Design review of a minibinder against a VOC family protein

This site on a VOC family protein from a Deltaproteobacteria bacterium poses a mixed chemical problem. It offers a stretch of backbone available for hydrogen bonding, beside aliphatic side chains and several tyrosines. A binder has to cover the nonpolar surface while leaving backbone groups and tyrosine hydroxyls with either a partner or access to water.

Target sequence: MGKVTVTRLYHIGIPVNDLERAEKFYVDVLGMKVKGRGAGERESNRPFFELLGYWPENLRLETAKGDVEVVLFERPKPIERDWKKDSFCHTAFSTSKEDFDLALEKMKEWGVRLHLGPIGYRGGRSLYFFDSEGNYLQLGDRG

Starting minibinder, 93 residues: SKKDIVYEEEENGYRLELDSDGIIYMYDEDGELILEMDISSGFQYDLSDDDGPAYFFFDPDSVVFDPLKFHFKDDPEIFEILVRFLKKLKELR

The two are predicted to dock like this:
């Protein structure tokens, strides 16, 4: 019997309460590129509207290398996320060491809510923080 | 740069220091800096029931400590030493 092979990570989904606010966060603080918008009131989304009762809204982002897509999925109604009940599930991103310093400055200007760090240990740093939507994130500087 | 040291300990050949800005430094047996950790901002949210600096109300036994534990998963002695230092800081408040 053969073994299933997953060949690559296609994208990750991140739930958001306010798509415009989240776009600014991921672009301005984390330096992501907008790749496209894949939702809204459009004929191609009508089956989803009929299934869900609302028009889905999303924004496709990608890292600077373009190797992974991050898709922001706007909730139809805001939910205050309790990250502790999600067992501290988080998404981790990486930057160069120079861009890690820049990200820290942008996080200060933005007023980003921090959880832990920056913590530097034997040549690598990590920061655990929250995006504009209350999602639990990590940034590291190992490239 | 390092500010005034407000608390320090030695354990198992490691030296740990807390400065007045809330930065923890750990030095190994050879005096080499191996850890630099800012606790002034990172715990504020999880310690919101207190008006003081967040690093004094850090609870190492809380499940919110799991990311730190994972960060040091290959260096359990360093993690345990750091945890004991943080517990002592909490007791000093």
């Amino acid at each position: 019997m053969g073994k299933v092979t997953v060949t690559r990570l296609y994208h990750i989904g991140i739930p958001v309460n306010d798509l415009e606010r989240a776009e600014k966060f991921y672009v301005d603080v984390l330096g992501m590129k907008v790749k496209g918008r894949g939702a809204g009131e459009r004929e191609s989304n009508r089956p989803f509207f009929e299934l869900l009762g609302y028009w889905p809204e999303n924004l496709r982002l990608e890292t600077a290398k373009g190797d992974v897509e991050v898709v922001l999925f706007e909730r139809p109604k805001p939910i205050e996320r309790d990250w502790k009940k999600d067992s501290f599930c988080h998404t981790a991103f990486s930057t160069s060491k120079e861009d890690f310093d820049l990200a820290l400055e942008k996080m200060k200007e933005w007023g980003v809510r921090l959880h832990l760090g920056p913590i530097g240990y034997r040549g690598g740093r990590s920061l655990y923080f929250f995006d504009s939507e209350g999602n639990y994130l990590q940034l590291g500087d190992r490239g | 740069s390092k500010k005034d040291i407000v608390y320090e300990e030695e354990e198992n050949g490691y030296r740990l220091e807390l400065d007045s800005d809330g930065i923890i430094y750990m030095y190994d047996e050879d005096g080499e800096l191996i850890l630099e950790m800012d606790i002034s901002s990172g715990f504020q949210y999880d310690l919101s029931d207190d008006d003081g600096p967040a690093y004094f109300f850090f609870d190492p036994d809380s499940v919110v400590f799991d990311p730190l534990k994972f960060h040091f998963k290959d260096d359990p002695e360093i993690f345990e030493i750091l945890v004991r230092f943080l517990k002592k800081l909490k007791e000093l408040r």

All structures and binding effects described here are computed, and none has been measured.

In the starting design, the binder's fourth strand runs along target P118 to R122, with binder I34, E36 and D38 making backbone hydrogen bonds. The following loop bonds to the backbone of target H115. The binder's first helix lies across target W83, K84, F88, L116, I119, Y121, Y128 and Y136. Each design below is made from the best one so far, called the reference, and is compared with it. All swaps are in the binder.

1. Given M to Q at position 37 and H to Y at position 71, the design is expected to fall short of the reference in binding the target. Binder M37, on the fourth strand, and H71, on the first helix, both rest against target I119 in the reference. The variant cannot be placed reliably, so its contacts are unknown. A polar amide may suit I119 less well than methionine does, but either swap could be responsible.

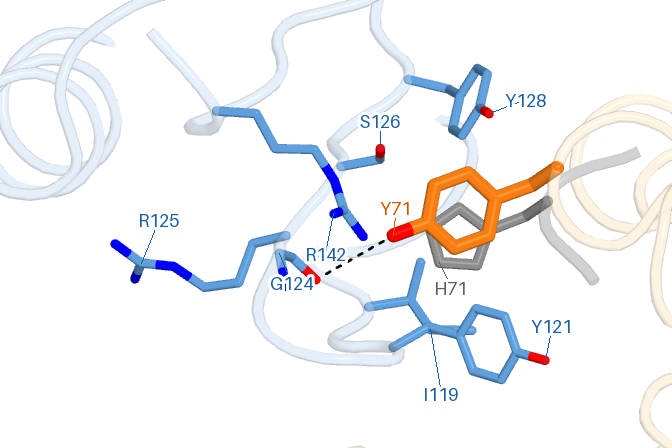
H to Y at position 71 near target I119, Y121 and Y128, with the old side chain gray, the new one orange and target residues blue. The close-ups each come from a single predicted structure, whose polar contacts are dashed; the text follows the consensus of the predictions, so the two can differ.

2. The variant with P to T at position 67 gains predicted affinity. Proline, in the first helix, touches target Y128 and Y136. Threonine keeps Y128, reaches target L116 and hydrogen bonds to Y136. Elsewhere, binder D38 adds a backbone bond to target G117, and binder V63 meets target W83 and H115. Threonine plausibly suits this mixed patch because it offers both a methyl and a hydroxyl group. This design becomes the reference.

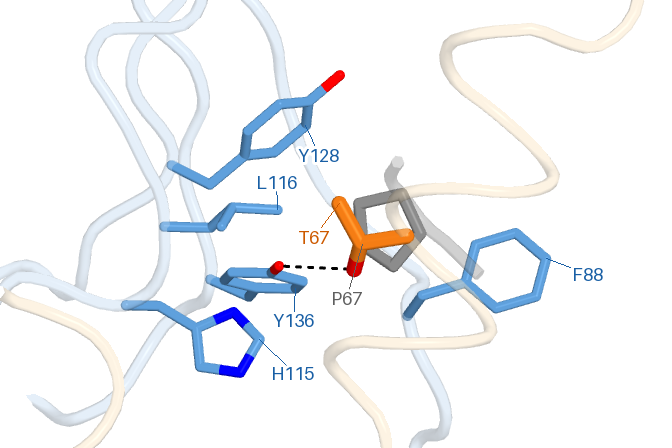
P to T at position 67, with target L116, Y128 and Y136.

3. Modelling suggests that E to P at position 36 severely hinders recognition of the target. Binder E36, in the fourth strand, pairs through its backbone with target G120, whereas the proline variant has no dependable binding geometry. Proline lacks an amide hydrogen and restricts the backbone, so it likely disrupts the pairing of the strands. The swap is dropped.

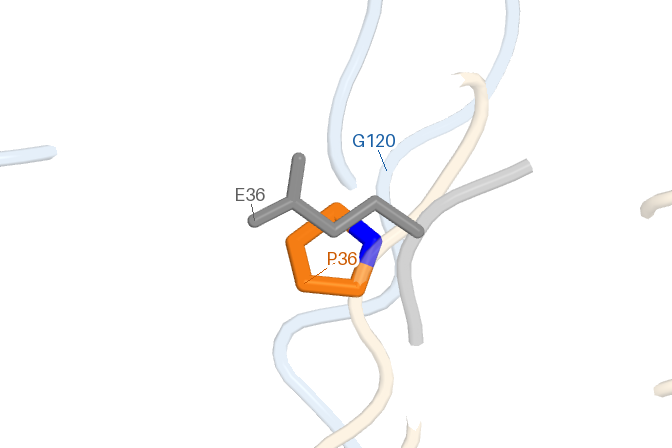
E to P at position 36, with target G120.

4. With S to Y at position 41, predicted binding deteriorates. The loop serine touches target L114. Tyrosine keeps that contact and also lies against target K108 and hydrogen bonds to it. However, binder D38 loses its backbone bond to target G117, and binder F70 leaves target H90. Accommodating the ring may cost more across the interface than it gains locally, and the reference stands.

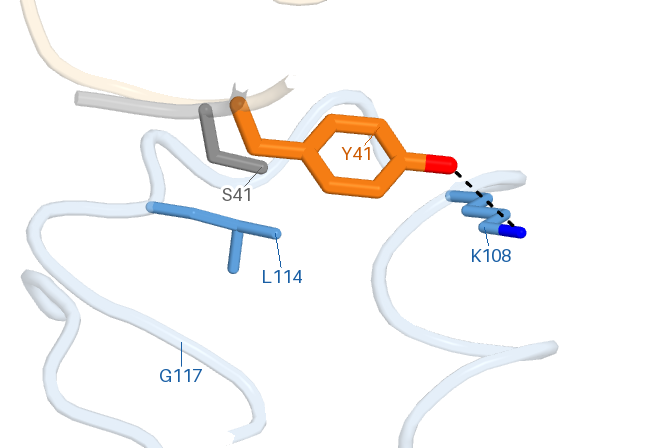
S to Y at position 41, with target K108, L114 and G117.

5. Given L to N at position 68 and F to S at position 72, the design is expected to bind far less well than the reference. These helix residues cover target L116 and Y121, respectively, and the variant finds no trustworthy placement. Exchanging both for polar side chains probably strips much of the helix's nonpolar face, although their separate costs are unknown. Neither swap is kept.

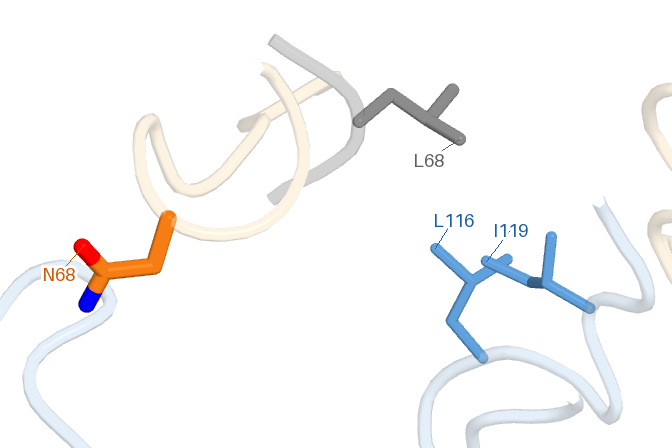
L to N at position 68 near target L116 and I119, with the variant laid onto the earlier design's pose.

6. The variant with M to L at position 37 and H to L at position 71 loses predicted affinity. Both leucines still touch target I119, and binder L71 also reaches target Y121, but the hydrogen bond that H71 makes to target Y128 is gone. The binder shifts: its F43 meets target H115, its V63 leaves target W83 and H115, and its T67 no longer bonds to target Y136. Nonpolar contact apparently does not make up for these losses, though neither swap is tested alone. The reference is unchanged.

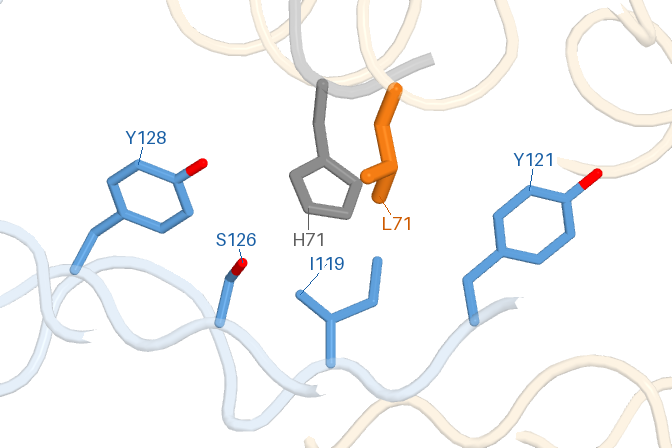
H to L at position 71, with target I119, Y121, S126 and Y128.

7. Modelling suggests that E to T at position 36, together with V to S at position 63, greatly enhances recognition of the target. Binder T36 preserves the backbone bond to target G120. In the first helix, V63 touches target W83, K84 and H115, while serine sits against target W83 and F88 and hydrogen bonds to H115. The gain could come from that new bond, from threonine's preference for strands, or from both. The pair is carried forward in the new reference.

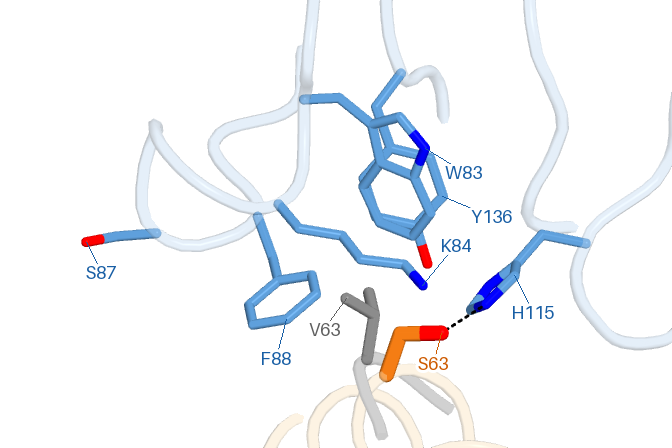
V to S at position 63, with target W83, K84, F88 and H115.

8. With I to V at position 34, L to I at position 35, D to A at position 66 and L to I at position 68, computed binding deteriorates. Strand position 34 only grazes the target with either residue, but position 35 loses its firm contact with target Y121. In the helix, position 66 gives up target F88, and position 68 trades target L116 for Y128. Binder S63 also loses its bond to target H115, and binder T67 leaves L116. Even conservative changes in branching may disturb the fit, but no single swap can be blamed, and none is kept.

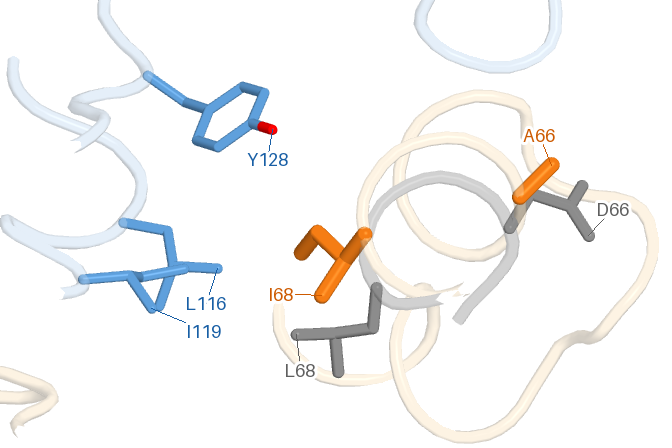
L to I at position 68 and D to A at position 66, with target L116, I119 and Y128 and the old binder laid onto the new pose.

9. Given M to S at position 37, the design is expected to fall far short of the reference. Methionine reaches from the strand to target L116 and I119, whereas serine only brushes target P118 and I119. At target R122, binder I34 gains a backbone bond and binder D75 loses a salt bridge. Serine is probably too short and polar to cover this hydrophobic patch, so methionine stays.

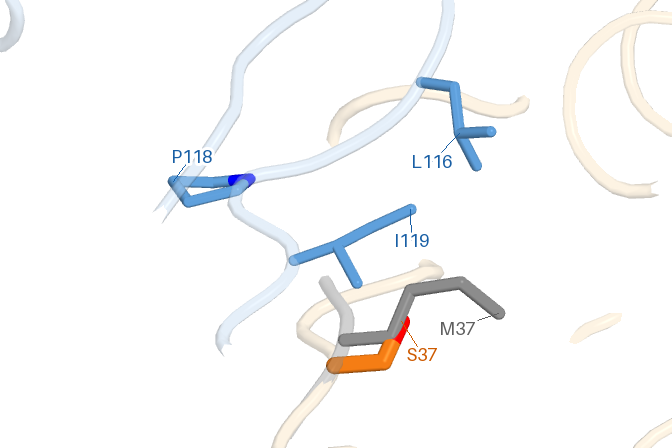
M to S at position 37, with target L116, P118 and I119.

10. The variant with M to K at position 37 suffers a large loss of predicted affinity. Lysine still lies against target I119 but no longer against L116, and a backbone bond gained between binder I34 and target R122 does not rescue it. Length alone seems insufficient here, perhaps because lysine brings a charge onto nonpolar surface. The reference stands.

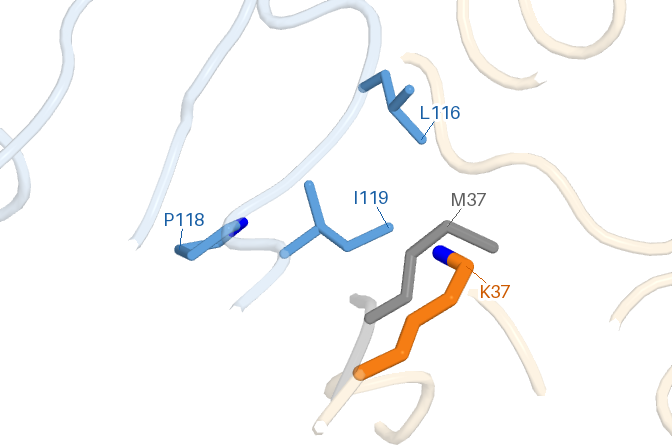
M to K at position 37, with target L116, P118 and I119.

11. Modelling suggests that combining M to A at position 37, D to Q at position 38, L to S at position 68 and F to W at position 72 strongly hinders recognition. In the reference, these residues together cover target L116, P118, I119 and Y121, and binder D38 bonds to the backbone of target G117 and P118. The variant's placement is too uncertain to assign contacts. Lost nonpolar bulk at positions 37 and 68 is a plausible cause, but the other swaps may contribute. All are discarded.

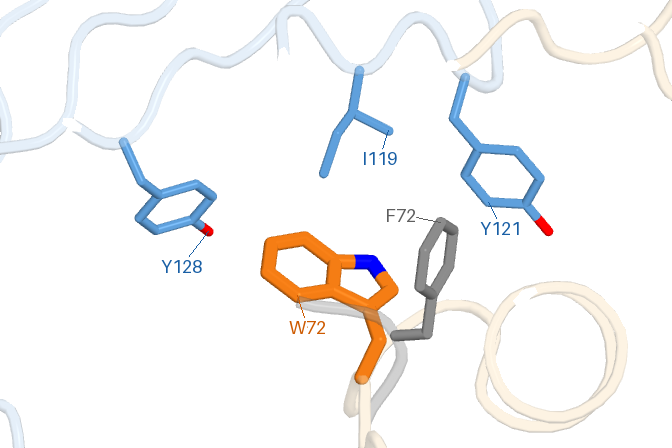
F to W at position 72 near target I119, Y121 and Y128, with the variant laid onto the earlier design's pose.

12. With S to R at position 41, F to A at position 43, Y to D at position 45 and F to I at position 65, predicted binding improves. Arginine touches target L114, as serine does. Binder F43 has no stable contact in the reference, while A43 makes a backbone bond to target H115. Positions 45 and 65 make no lasting contact before or after, and binder F58 newly meets target L116. The loop may settle more easily against the target, but the credit belongs to the whole set, which becomes the reference.

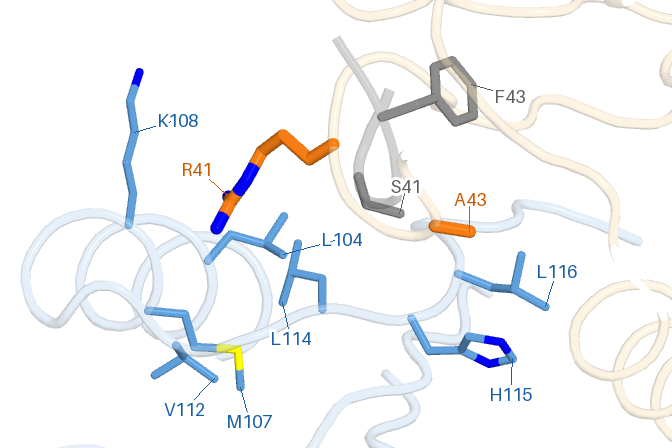
S to R at position 41 and F to A at position 43, with target K108, L114, H115 and L116.

13. Given G to Q at position 42, the design is expected to roughly equal the reference in binding. Either loop residue only skims target L114 and H115. Binder A43 moves its backbone bond from H115 to L114 and touches target R113, while binder V64 gains H115 and binder S63 loses target F88. These exchanges appear to cancel, and glycine is retained.

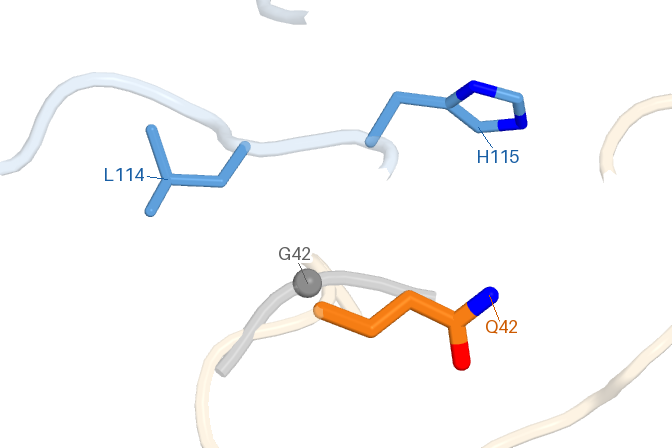
G to Q at position 42, with target L114 and H115.

14. The variant with R to L at position 41 keeps about the same predicted affinity. Both side chains rest on target L114, although binder A43 loses its backbone bond to target H115. This suggests that arginine's charge is not essential and that an aliphatic contact serves equally well. The reference keeps R41.

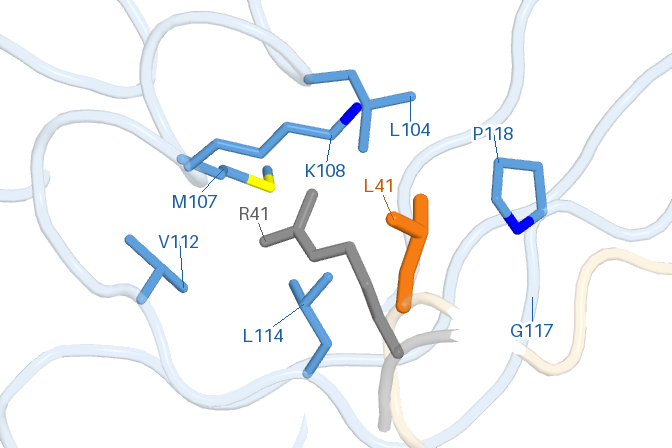
R to L at position 41, with target K108, L114 and P118.

15. Modelling suggests that F to L at position 72, with K to E at position 87, hinders recognition of the target. Leucine touches target Y121, as phenylalanine does, and binder position 87, in the second helix, has no consistent contact in either form. Binder L35 leaves Y121, binder F58 leaves target L116, and binder A43 loses its bond to target H115. New contacts, including a salt bridge from binder D74 to target R122, do not compensate. The aromatic ring may support the surrounding packing, though the charge reversal could also matter. Neither swap is kept.

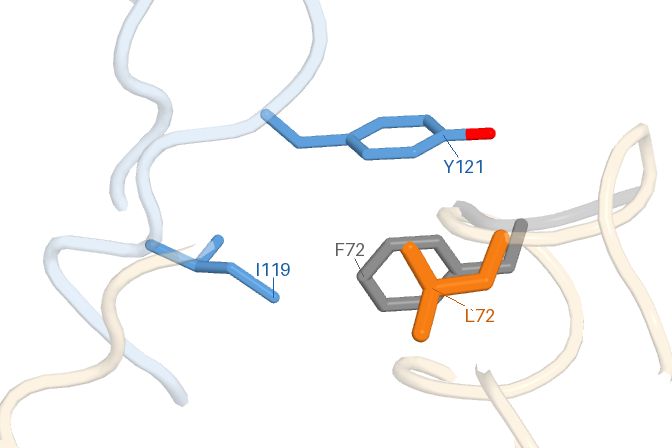
F to L at position 72, with target I119 and Y121.

16. With M to I at position 26 and F to L at position 72, computed binding deteriorates. Position 26, on the third strand, does not steadily engage the target with either residue. Binder L72 again keeps target Y121, and again binder L35 and F58 lose target Y121 and L116, respectively. The same losses with a different companion swap point toward position 72 without proving it responsible. The reference stands.

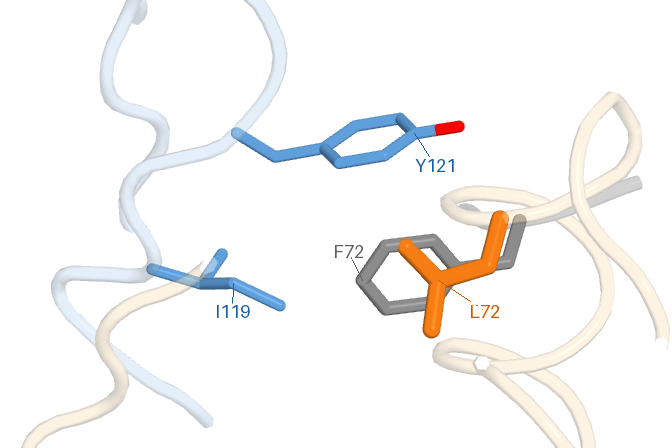
F to L at position 72, beside target I119 and Y121.

17. Given F to Y at position 72, the design is expected to fall far below the reference in binding. The ring still meets target Y121, but binder M37 loses target I119. The added hydroxyl may be hard to accommodate in this largely nonpolar cluster, although the contacts alone do not explain so large a drop. Phenylalanine stays.

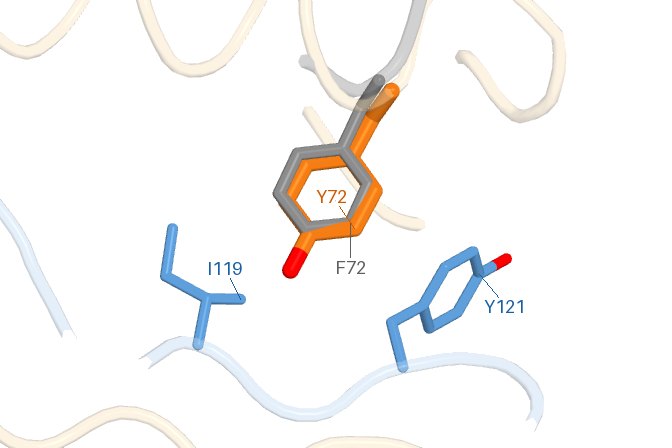
F to Y at position 72, with target I119 and Y121.

The best design overall is design 12, which has a confidently modelled interface and is predicted to bind far better than the start. It carries T67 from design 2, T36 and S63 from design 7, and its own R41, A43, D45 and I65.

Final sequence: SKKDIVYEEEENGYRLELDSDGIIYMYDEDGELILTMDISRGAQDDLSDDDGPAYFFFDPDSSVIDTLKFHFKDDPEIFEILVRFLKKLKELR

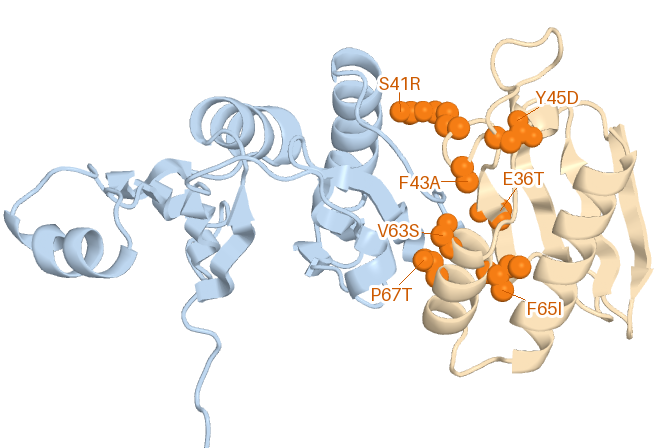
The whole final complex, with the target pale blue, the binder pale orange and side chains that differ from the start as orange spheres.

The predictions favor a binder that pairs a strand with the target backbone at P118 and G120 and covers target L116, I119 and Y121 with closely fitting nonpolar side chains. On the binder, that means a strand-compatible residue such as threonine at 36, methionine at 37 and phenylalanine at 72. Leucines at 35 and 68 also appear worth keeping, though that evidence comes only from combined swaps.

Around this core, the predictions favor polar side chains with specific partners: binder T67 with target Y136, binder S63 with target H115, and binder H71 with target Y128. Of these, only T67 is tested alone. The binder loop is more tolerant, accepting arginine or leucine at 41 and glycine or glutamine at 42. The choices to avoid are proline at 36, serine or lysine at 37, tyrosine at 41 or 72 and, less certainly, leucine at 72 or small polar residues at 68 and 72.